The target was a pyridoxamine 5'-phosphate oxidase family protein from Haloferacales.

Target sequence: MDSQQSVSLSEDELEMFLGTGGTGTLAFGTDRSEPPYAIPVSYGFDSETRQFFFRLAHAPRSDELPSKPTQNPVTFVTFSETPTGWHSAIASGTLTGISEPAVDDVAAEALRRIHIPLVDIYDHPTKEVEFAFFRLDPETLSGRKEAHVDD

Starting minibinder: SKLENFLKGFSREELRSLVRLEEMSQKALKRFRDYYKKSGDEERLRAVEKFLAQVERFIEALKEALSQ

Co-folded model of the target and the binder:
Amino acid sequence: MDSQQSVSLSEDELEMFLGTGGTGTLAFGTDRSEPPYAIPVSYGFDSETRQFFFRLAHAPRSDELPSKPTQNPVTFVTFSETPTGWHSAIASGTLTGISEPAVDDVAAEALRRIHIPLVDIYDHPTKEVEFAFFRLDPETLSGRKEAHVDD
Amino acid sequence: SKLENFLKGFSREELRSLVRLEEMSQKALKRFRDYYKKSGDEERLRAVEKFLAQVERFIEALKEALSQ
Repeated sequence: MDSQQSVSLSEDELEMFLGTGGTGTLAFGTDRSEPPYAIPVSYGFDSETRQFFFRLAHAPRSDELPSKPTQNPVTFVTFSETPTGWHSAIASGTLTGISEPAVDDVAAEALRRIHIPLVDIYDHPTKEVEFAFFRLDPETLSGRKEAHVDD
Repeated sequence: SKLENFLKGFSREELRSLVRLEEMSQKALKRFRDYYKKSGDEERLRAVEKFLAQVERFIEALKEALSQ
């Protein structure tokens, strides 16, 4: 009797889990001397294109974000409990900036579902915060779910 | 718990990496909480506190899975 504690999600299960969006952690890779950097984010997800969408705050003088968030690979991680148990998804790739989200129906709908912008702490008042929009078309995307062990 | 059992399916290296990432998120969420509390932004404060509680529960489960 082989006890597995998690199993892979199928593509359909993964799309159902990710739904239209939620929350998670976006980690920015560093191949230089900088330590890895990660932030809590809300995300939008489009199941037909399998793309993730983020609205990230940018303070003009913040050193806590990568200077060019599209330059290094990112990893996005999300976990949540569902009626059938715990699920996770992990996506990796490179962010692409979105300069005109209102003209891209997929981006516009996905970003509309982001209820609360998650931002780094700023040295400036919140009204000076600027938002930049990003798409992740993942090079890898996989999920896991609880294995059901009855025996 | 169910969460701890699920997490045991991850390698120890994966669990350590997740702890580091989630602790960075926790630190950021605490700063957001303090900022929105001072500014009186109740809507954002409530959302941040909910997210922070989820992250703290997840970190606890990750560390428990690592201890086993």

All structures and effects on binding described here were computed, and none was tested by experiment.

## Variant 1: R31Q+F58W

After R31Q+F58W, predicted affinity was lower than that of the starting design. In binder helix 2, Gln31 gave up the salt bridge that Arg31 had made with target Glu64. In helix 3, Trp58 kept the contact with target Phe79 and also reached target Trp86, but binder Phe10 lost touch with Phe79. Either the missing charge or the bulkier ring could have been responsible.

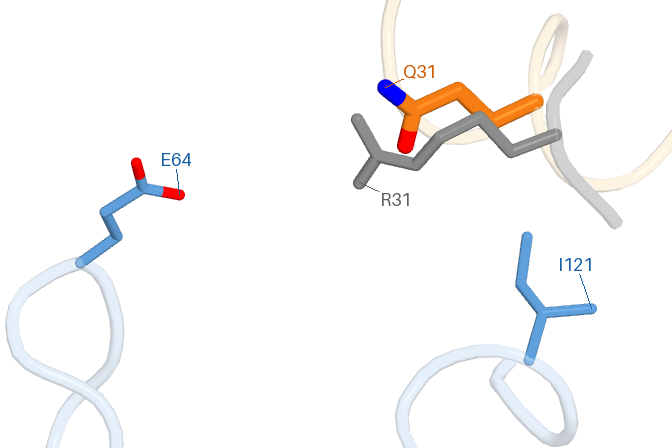
R31Q near target Glu64 and Ile121, with the old side chain gray, the new one orange and target residues blue. Throughout, dashed lines are the polar contacts of just the one model drawn; the discussion ignores those that don't recur across predictions.

## Variant 2: F32R

The F32R variant was predicted to bind better and became the working design. In helix 2, Phe32 had rested against the target's Leu118, Val119 and Asp120. Arg32 lay along Asp120 and Ile121 and hydrogen-bonded to the target backbone at Pro40 and Asp120. This loop apparently suited a long hydrogen-bond donor better than an aromatic ring.

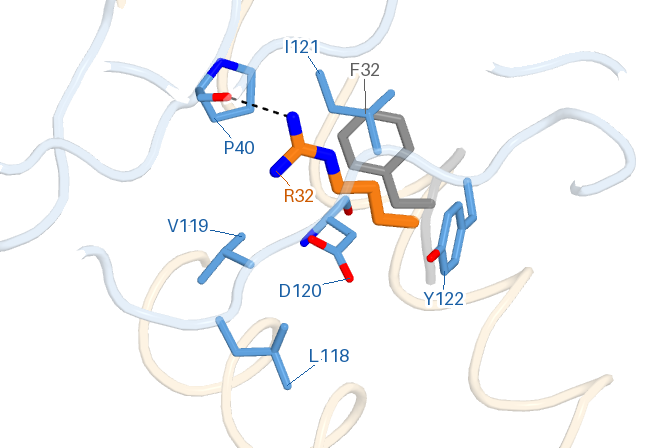
F32R with target Pro40 and the stretch from Leu118 to Tyr122.

## Variant 3: K2R+Y35H+I59V

The K2R+Y35H+I59V variant gained predicted affinity, and all three mutations were carried forward. Arg2 in helix 1 lay against target Glu146, as lysine had. His35 in helix 2 settled against target His124, which tyrosine had only grazed. Position 59 made no lasting target contact with either side chain. The closer fit at 35 may have helped, though its share could not be separated.

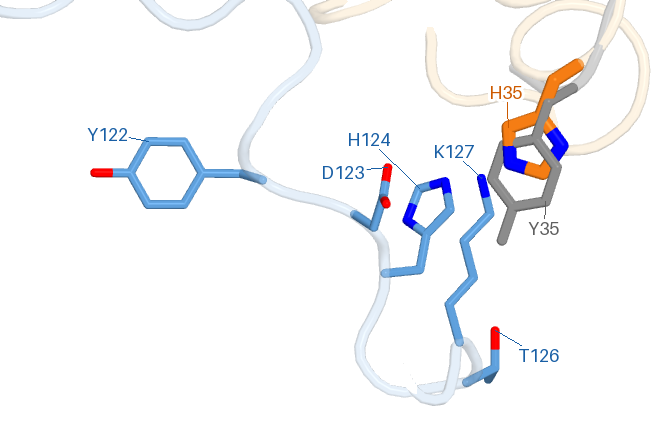
Y35H beside target residues Tyr122 to Lys127.

## Variant 4: S25N

Relative to the working design, S25N weakened the modeled association. Like serine, Asn25 in helix 2 hydrogen-bonded to target Thr25 and touched target Pro40, and it also pressed against Thr25. No lost contact explained the decline; the larger side chain may have fitted poorly against the target's strands.

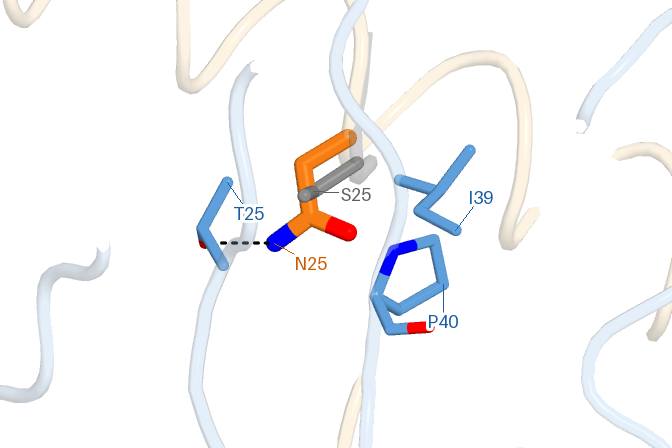
S25N with target Thr25, Ile39 and Pro40.

## Variant 5: R2L+R32N+R57V

Compared with the working design, R2L+R32N+R57V ranked far lower for predicted binding. Arg32, by then forming salt bridges with target Glu64 and Asp120, gave way to an asparagine that touched only Ile121. Leu2 scarcely reached target Glu146, and Val57 in helix 3 lost arginine's faint contacts with target Glu81 and Trp86. Binder Arg44 newly met target Pro117, but removing three positive charges near acidic residues probably outweighed that.

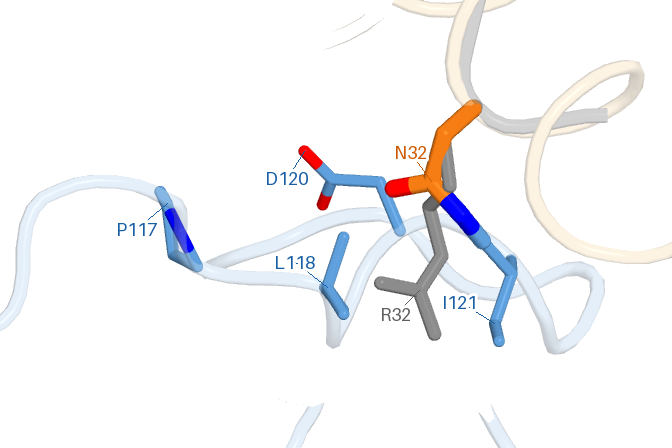
R32N near target Pro117, Leu118, Asp120 and Ile121, with the old binder laid onto the new pose.

## Variant 6: R2L+E22N+F58W

The R2L+E22N+F58W mutant looked like a large step backward in the predictions. Leu2 again only brushed target Glu146, and Asn22 in helix 2 lost glutamate's hydrogen bond to target Thr25. Trp58 reached target Trp86, while binder Phe6 and Phe10 both left target Phe79, and Phe6 also left Ser88. Phe10 had lost its contact in both Trp58 variants, suggesting that the larger ring disturbed the aromatic cluster.

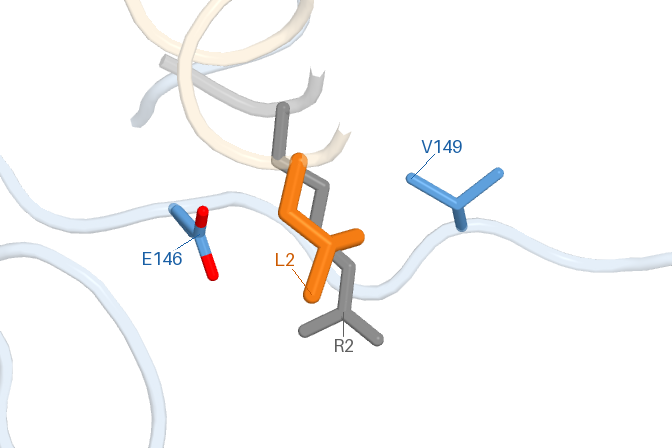
R2L with target Glu146 and Val149.

## Variant 7: S25E+R31K+F51Y

After S25E+R31K+F51Y, predicted affinity was much lower. Glu25 kept the hydrogen bond to target Thr25 but put a larger, charged group against Thr25 and Pro40. Lys31 lost what had become a marginal contact with target Glu64. In helix 3, Phe51 had covered target Thr23, Gly24 and Pro40, whereas Tyr51 met Leu118 instead. Binder Leu18 also left target Val77. Crowding around Pro40 was a plausible cause.

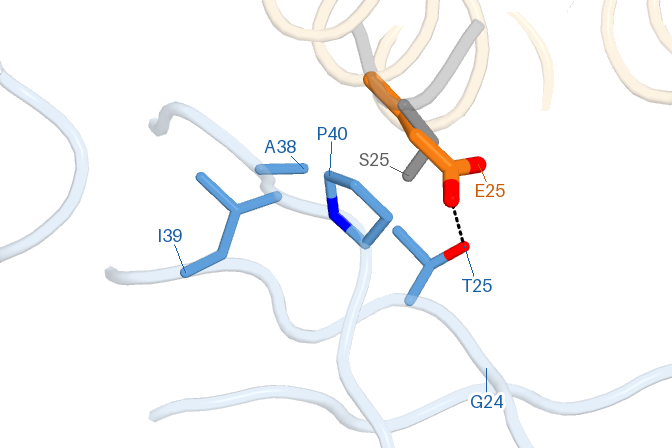
S25E with target Gly24, Thr25 and Ala38 to Pro40.

## Variant 8: L21K+F51I

The L21K+F51I variant was predicted to bind far worse and was dropped. Leu21 in helix 2 had covered target Ala27 and Ala38, and Phe51 the patch around target Pro40. The variant could not be placed reliably on the target, so its contacts were unknown. A lysine charge against two alanines would be expected to be costly, although Ile51 may have contributed.

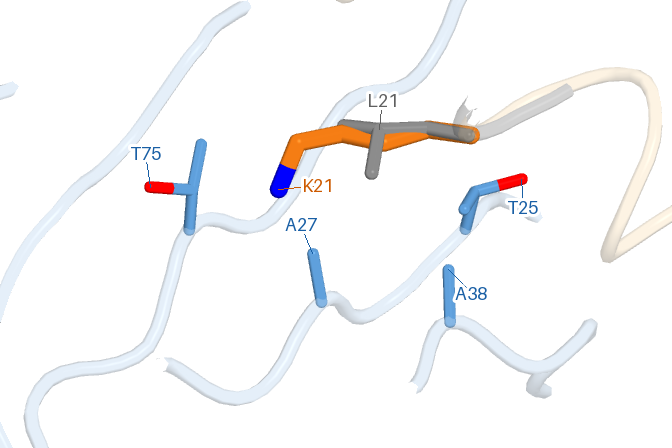
L21K near target Thr25, Ala27, Ala38 and Thr75, with the variant laid onto the earlier design's pose.

## Variant 9: L21I+Q54L

The L21I+Q54L variant gained predicted affinity and became the working design. Ile21 retained the contacts with target Ala27 and Ala38 and added Thr25. In helix 3, Gln54 had made no persistent target contact, whereas Leu54 leaned against target Trp86. Both mutations extended nonpolar packing over the target's strands, and either or both may have produced the gain.

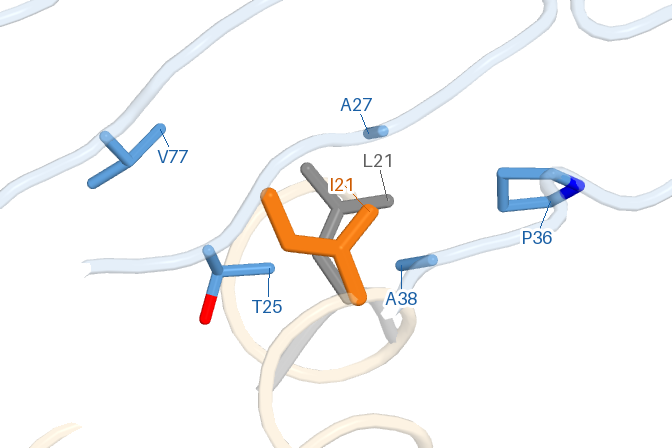
L21I with target Thr25, Ala27, Pro36, Ala38 and Val77.

## Variant 10: E22D+R32E

Relative to the working design, E22D+R32E weakened the computed association. The shorter Asp22 lost the hydrogen bond to target Thr25 and lay against Phe79. Glu32 exchanged arginine's salt bridge with target Glu64 and contact with Tyr122 for a hydrogen bond to the backbone of Val119. Shorter reach at 22 and a negative charge near the target's acidic loops were both likely liabilities.

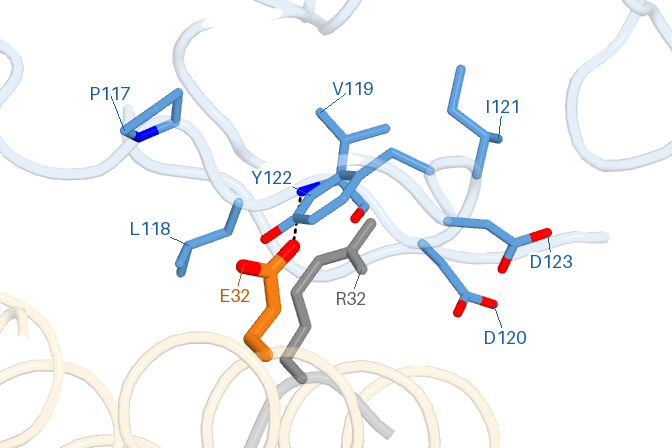
R32E beside target residues Pro117 to Asp123.

## Variant 11: M24Q+F51H

Set against the working design, M24Q+F51H ranked about equally for predicted binding and was not adopted. Met24 in helix 2 had spanned target Pro36, Tyr37 and Ala38, while Gln24 touched only Ala38. His51 kept target Thr23 and Leu118 but lost Gly24 and Pro40. The contacts did not explain why the reduced packing carried no evident cost.

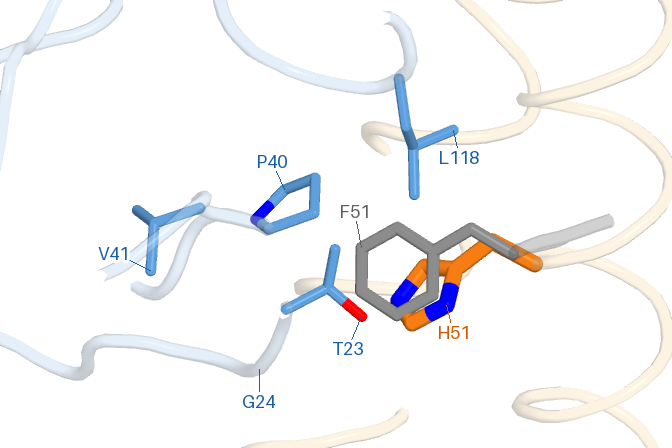
F51H with target Thr23, Gly24, Pro40, Val41 and Leu118.

## Variant 12: L3G+R44G+R57F

The L3G+R44G+R57F mutant looked like a major setback for predicted binding. Gly3 in helix 1 lost leucine's contact with target Trp86. In helix 3, Gly44 gave up target Pro117 and a salt bridge to Asp120, while Phe57 stayed on Trp86 but lost the salt bridge to Glu81. Binder Phe6 slipped from target Ser6, His87 and Arg144. New contacts from binder Tyr36 and Leu54 evidently did not compensate, and the glycines may also have destabilized their helices.

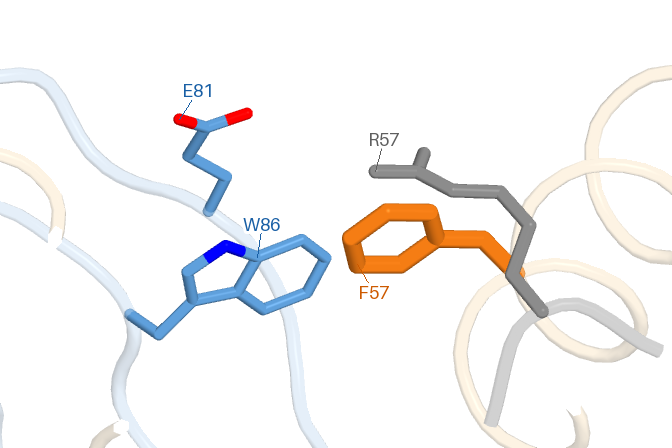
R57F with target Glu81 and Trp86.

## Variant 13: A47L+F51L

After A47L+F51L, predicted affinity was about the same, and the working design stood. In helix 3, Leu47 settled onto target Ile116 and Leu118, which alanine had hardly reached, while Leu51 lost target Gly24 and Pro40. Binder His35 gained contact with target Ile121, and binder Glu43 with Ile116, but the salt bridges from binder Arg32 to Glu64 and Arg57 to Glu81 disappeared. Gains and losses may have canceled.

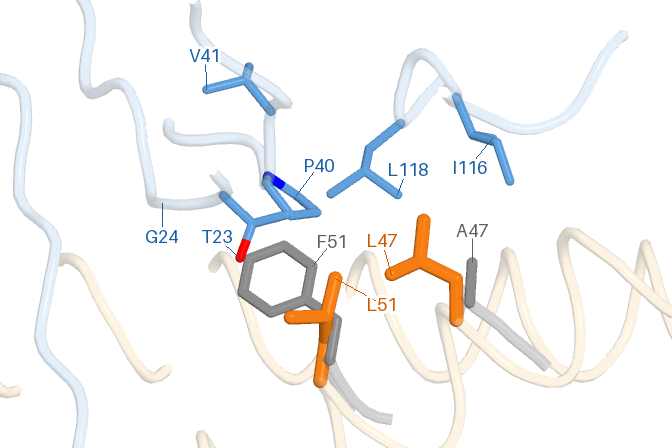
A47L+F51L with target Thr23, Gly24, Pro40, Ile116 and Leu118.

## Variant 14: L3E+R20Q+F51L

The L3E+R20Q+F51L variant was predicted to bind far worse. Glu3 lost the contact with target Trp86, Gln20 in helix 2 drew closer to target Pro36, and Leu51 retained only target Thr23. Binder Phe6 left target Ser6 and His87, and binder Glu14 lost its salt bridge to Arg144, although binder Phe10 and Glu22 gained some packing. Since Leu51 had been tolerated alongside Leu47, suspicion fell on position 3, where both replacements had coincided with a loosened Phe6.

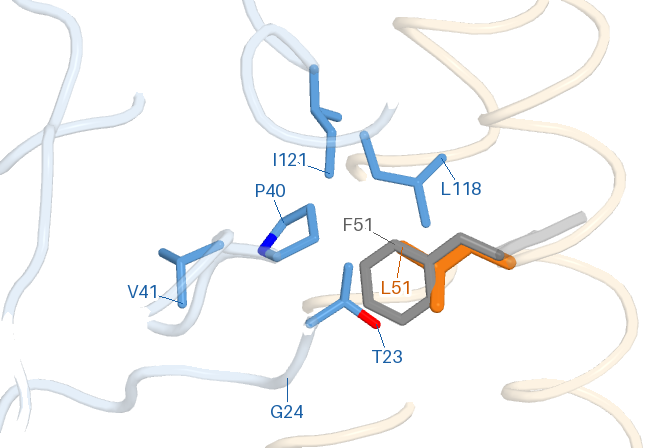
F51L with target Thr23, Gly24, Pro40, Val41, Leu118 and Ile121.

## Variant 15: R2Y+K8P+F58I

The R2Y+K8P+F58I variant lost predicted affinity. Tyr2 left target Glu146, Pro8 touched target Ser6 and Arg144 where lysine had met Gln5, and Ile58 contacted both target Phe79 and Trp86. The binder shifted on the target, with its Leu3 leaving Trp86 and its Phe6 leaving Ser6 and His87. Proline, which lacks a backbone NH, may have distorted the end of helix 1.

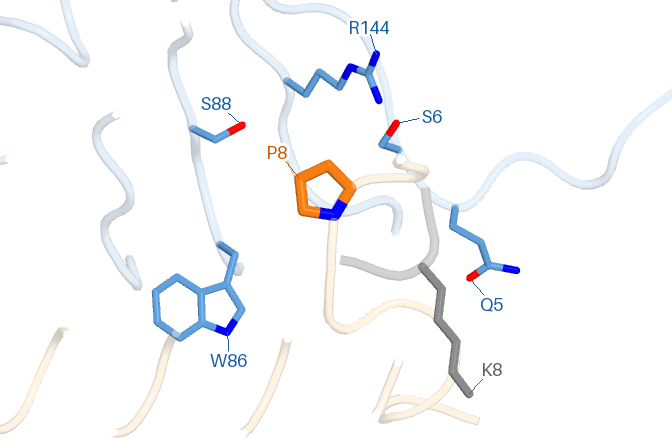
K8P near target Gln5, Ser6, Trp86, Ser88 and Arg144, with the old binder laid onto the new pose.

## Variant 16: E14Q+L18Y+S25R

Relative to the working design, E14Q+L18Y+S25R greatly weakened the predicted association, and no dependable binding arrangement emerged. All three positions lay in helix 2, where Glu14 had paired with target Arg144, Leu18 had rested on Val77, and Ser25 had hydrogen-bonded to Thr25. Removing a charge partner while enlarging two closely fitted side chains probably prevented the helix from seating.

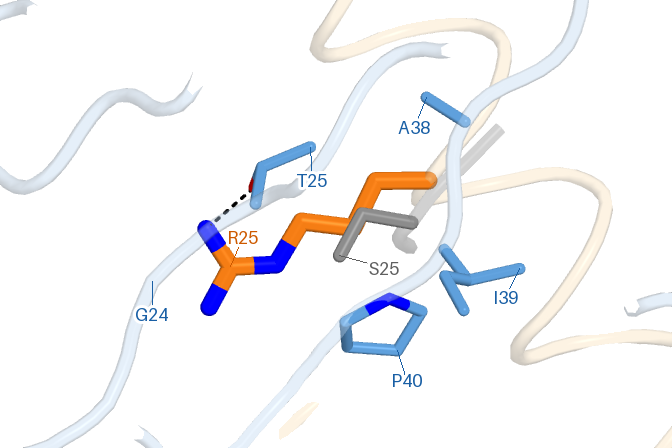
S25R with target Gly24, Thr25 and Ala38 to Pro40.

## The final design and the target's preferences

The best design was variant 9, carrying K2R+L21I+F32R+Y35H+Q54L+I59V. It was predicted to bind far better than the start, with a confidently modeled interface.

Final sequence: SRLENFLKGFSREELRSLVRIEEMSQKALKRRRDHYKKSGDEERLRAVEKFLALVERFVEALKEALSQ

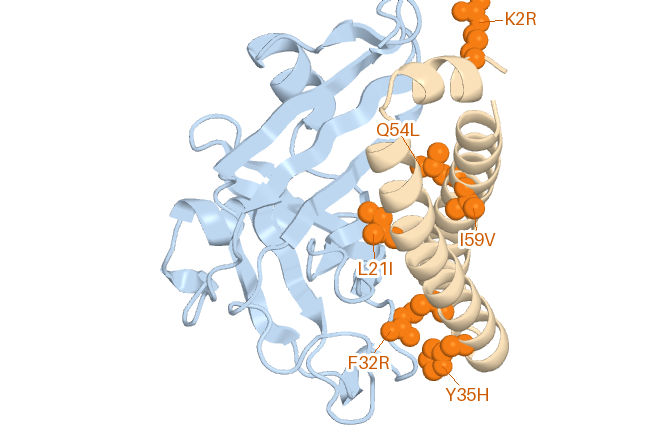
The final complex, with the target pale blue, the binder pale orange and side chains that differ from the start as orange spheres.

The predictions favored a close, largely nonpolar fit over the target's strands. Binder Leu3, Phe6 and Leu54 gathered around target Trp86, Phe58 met Phe79, Leu18 met Val77, and Ile21 covered Ala27 and Ala38. Within this surface, a small serine at 25 and a long glutamate at 22 supplied hydrogen bonds to target Thr25. Binder positions 24 and 51 accepted some substitutions in combination, without benefit.

Around that core, the predictions favored complementary charges: binder Arg32 for target Glu64, Arg44 for Asp120, Arg57 for Glu81, Arg2 near Glu146, and Glu14 for Arg144. Binder His35 and Tyr36 added hydrogen bonds to the backbone of the target's Asp120 to Asp123 loop.

Only the gain from Arg32 and the penalty for Asn25 were isolated, so the other preferences remained inferences. On that evidence, the predictions argued against larger residues at binder position 25, a charge at 21, tryptophan at 58, replacing Leu3, glycine or proline within the helices, and removing the arginines that faced the target's acidic residues.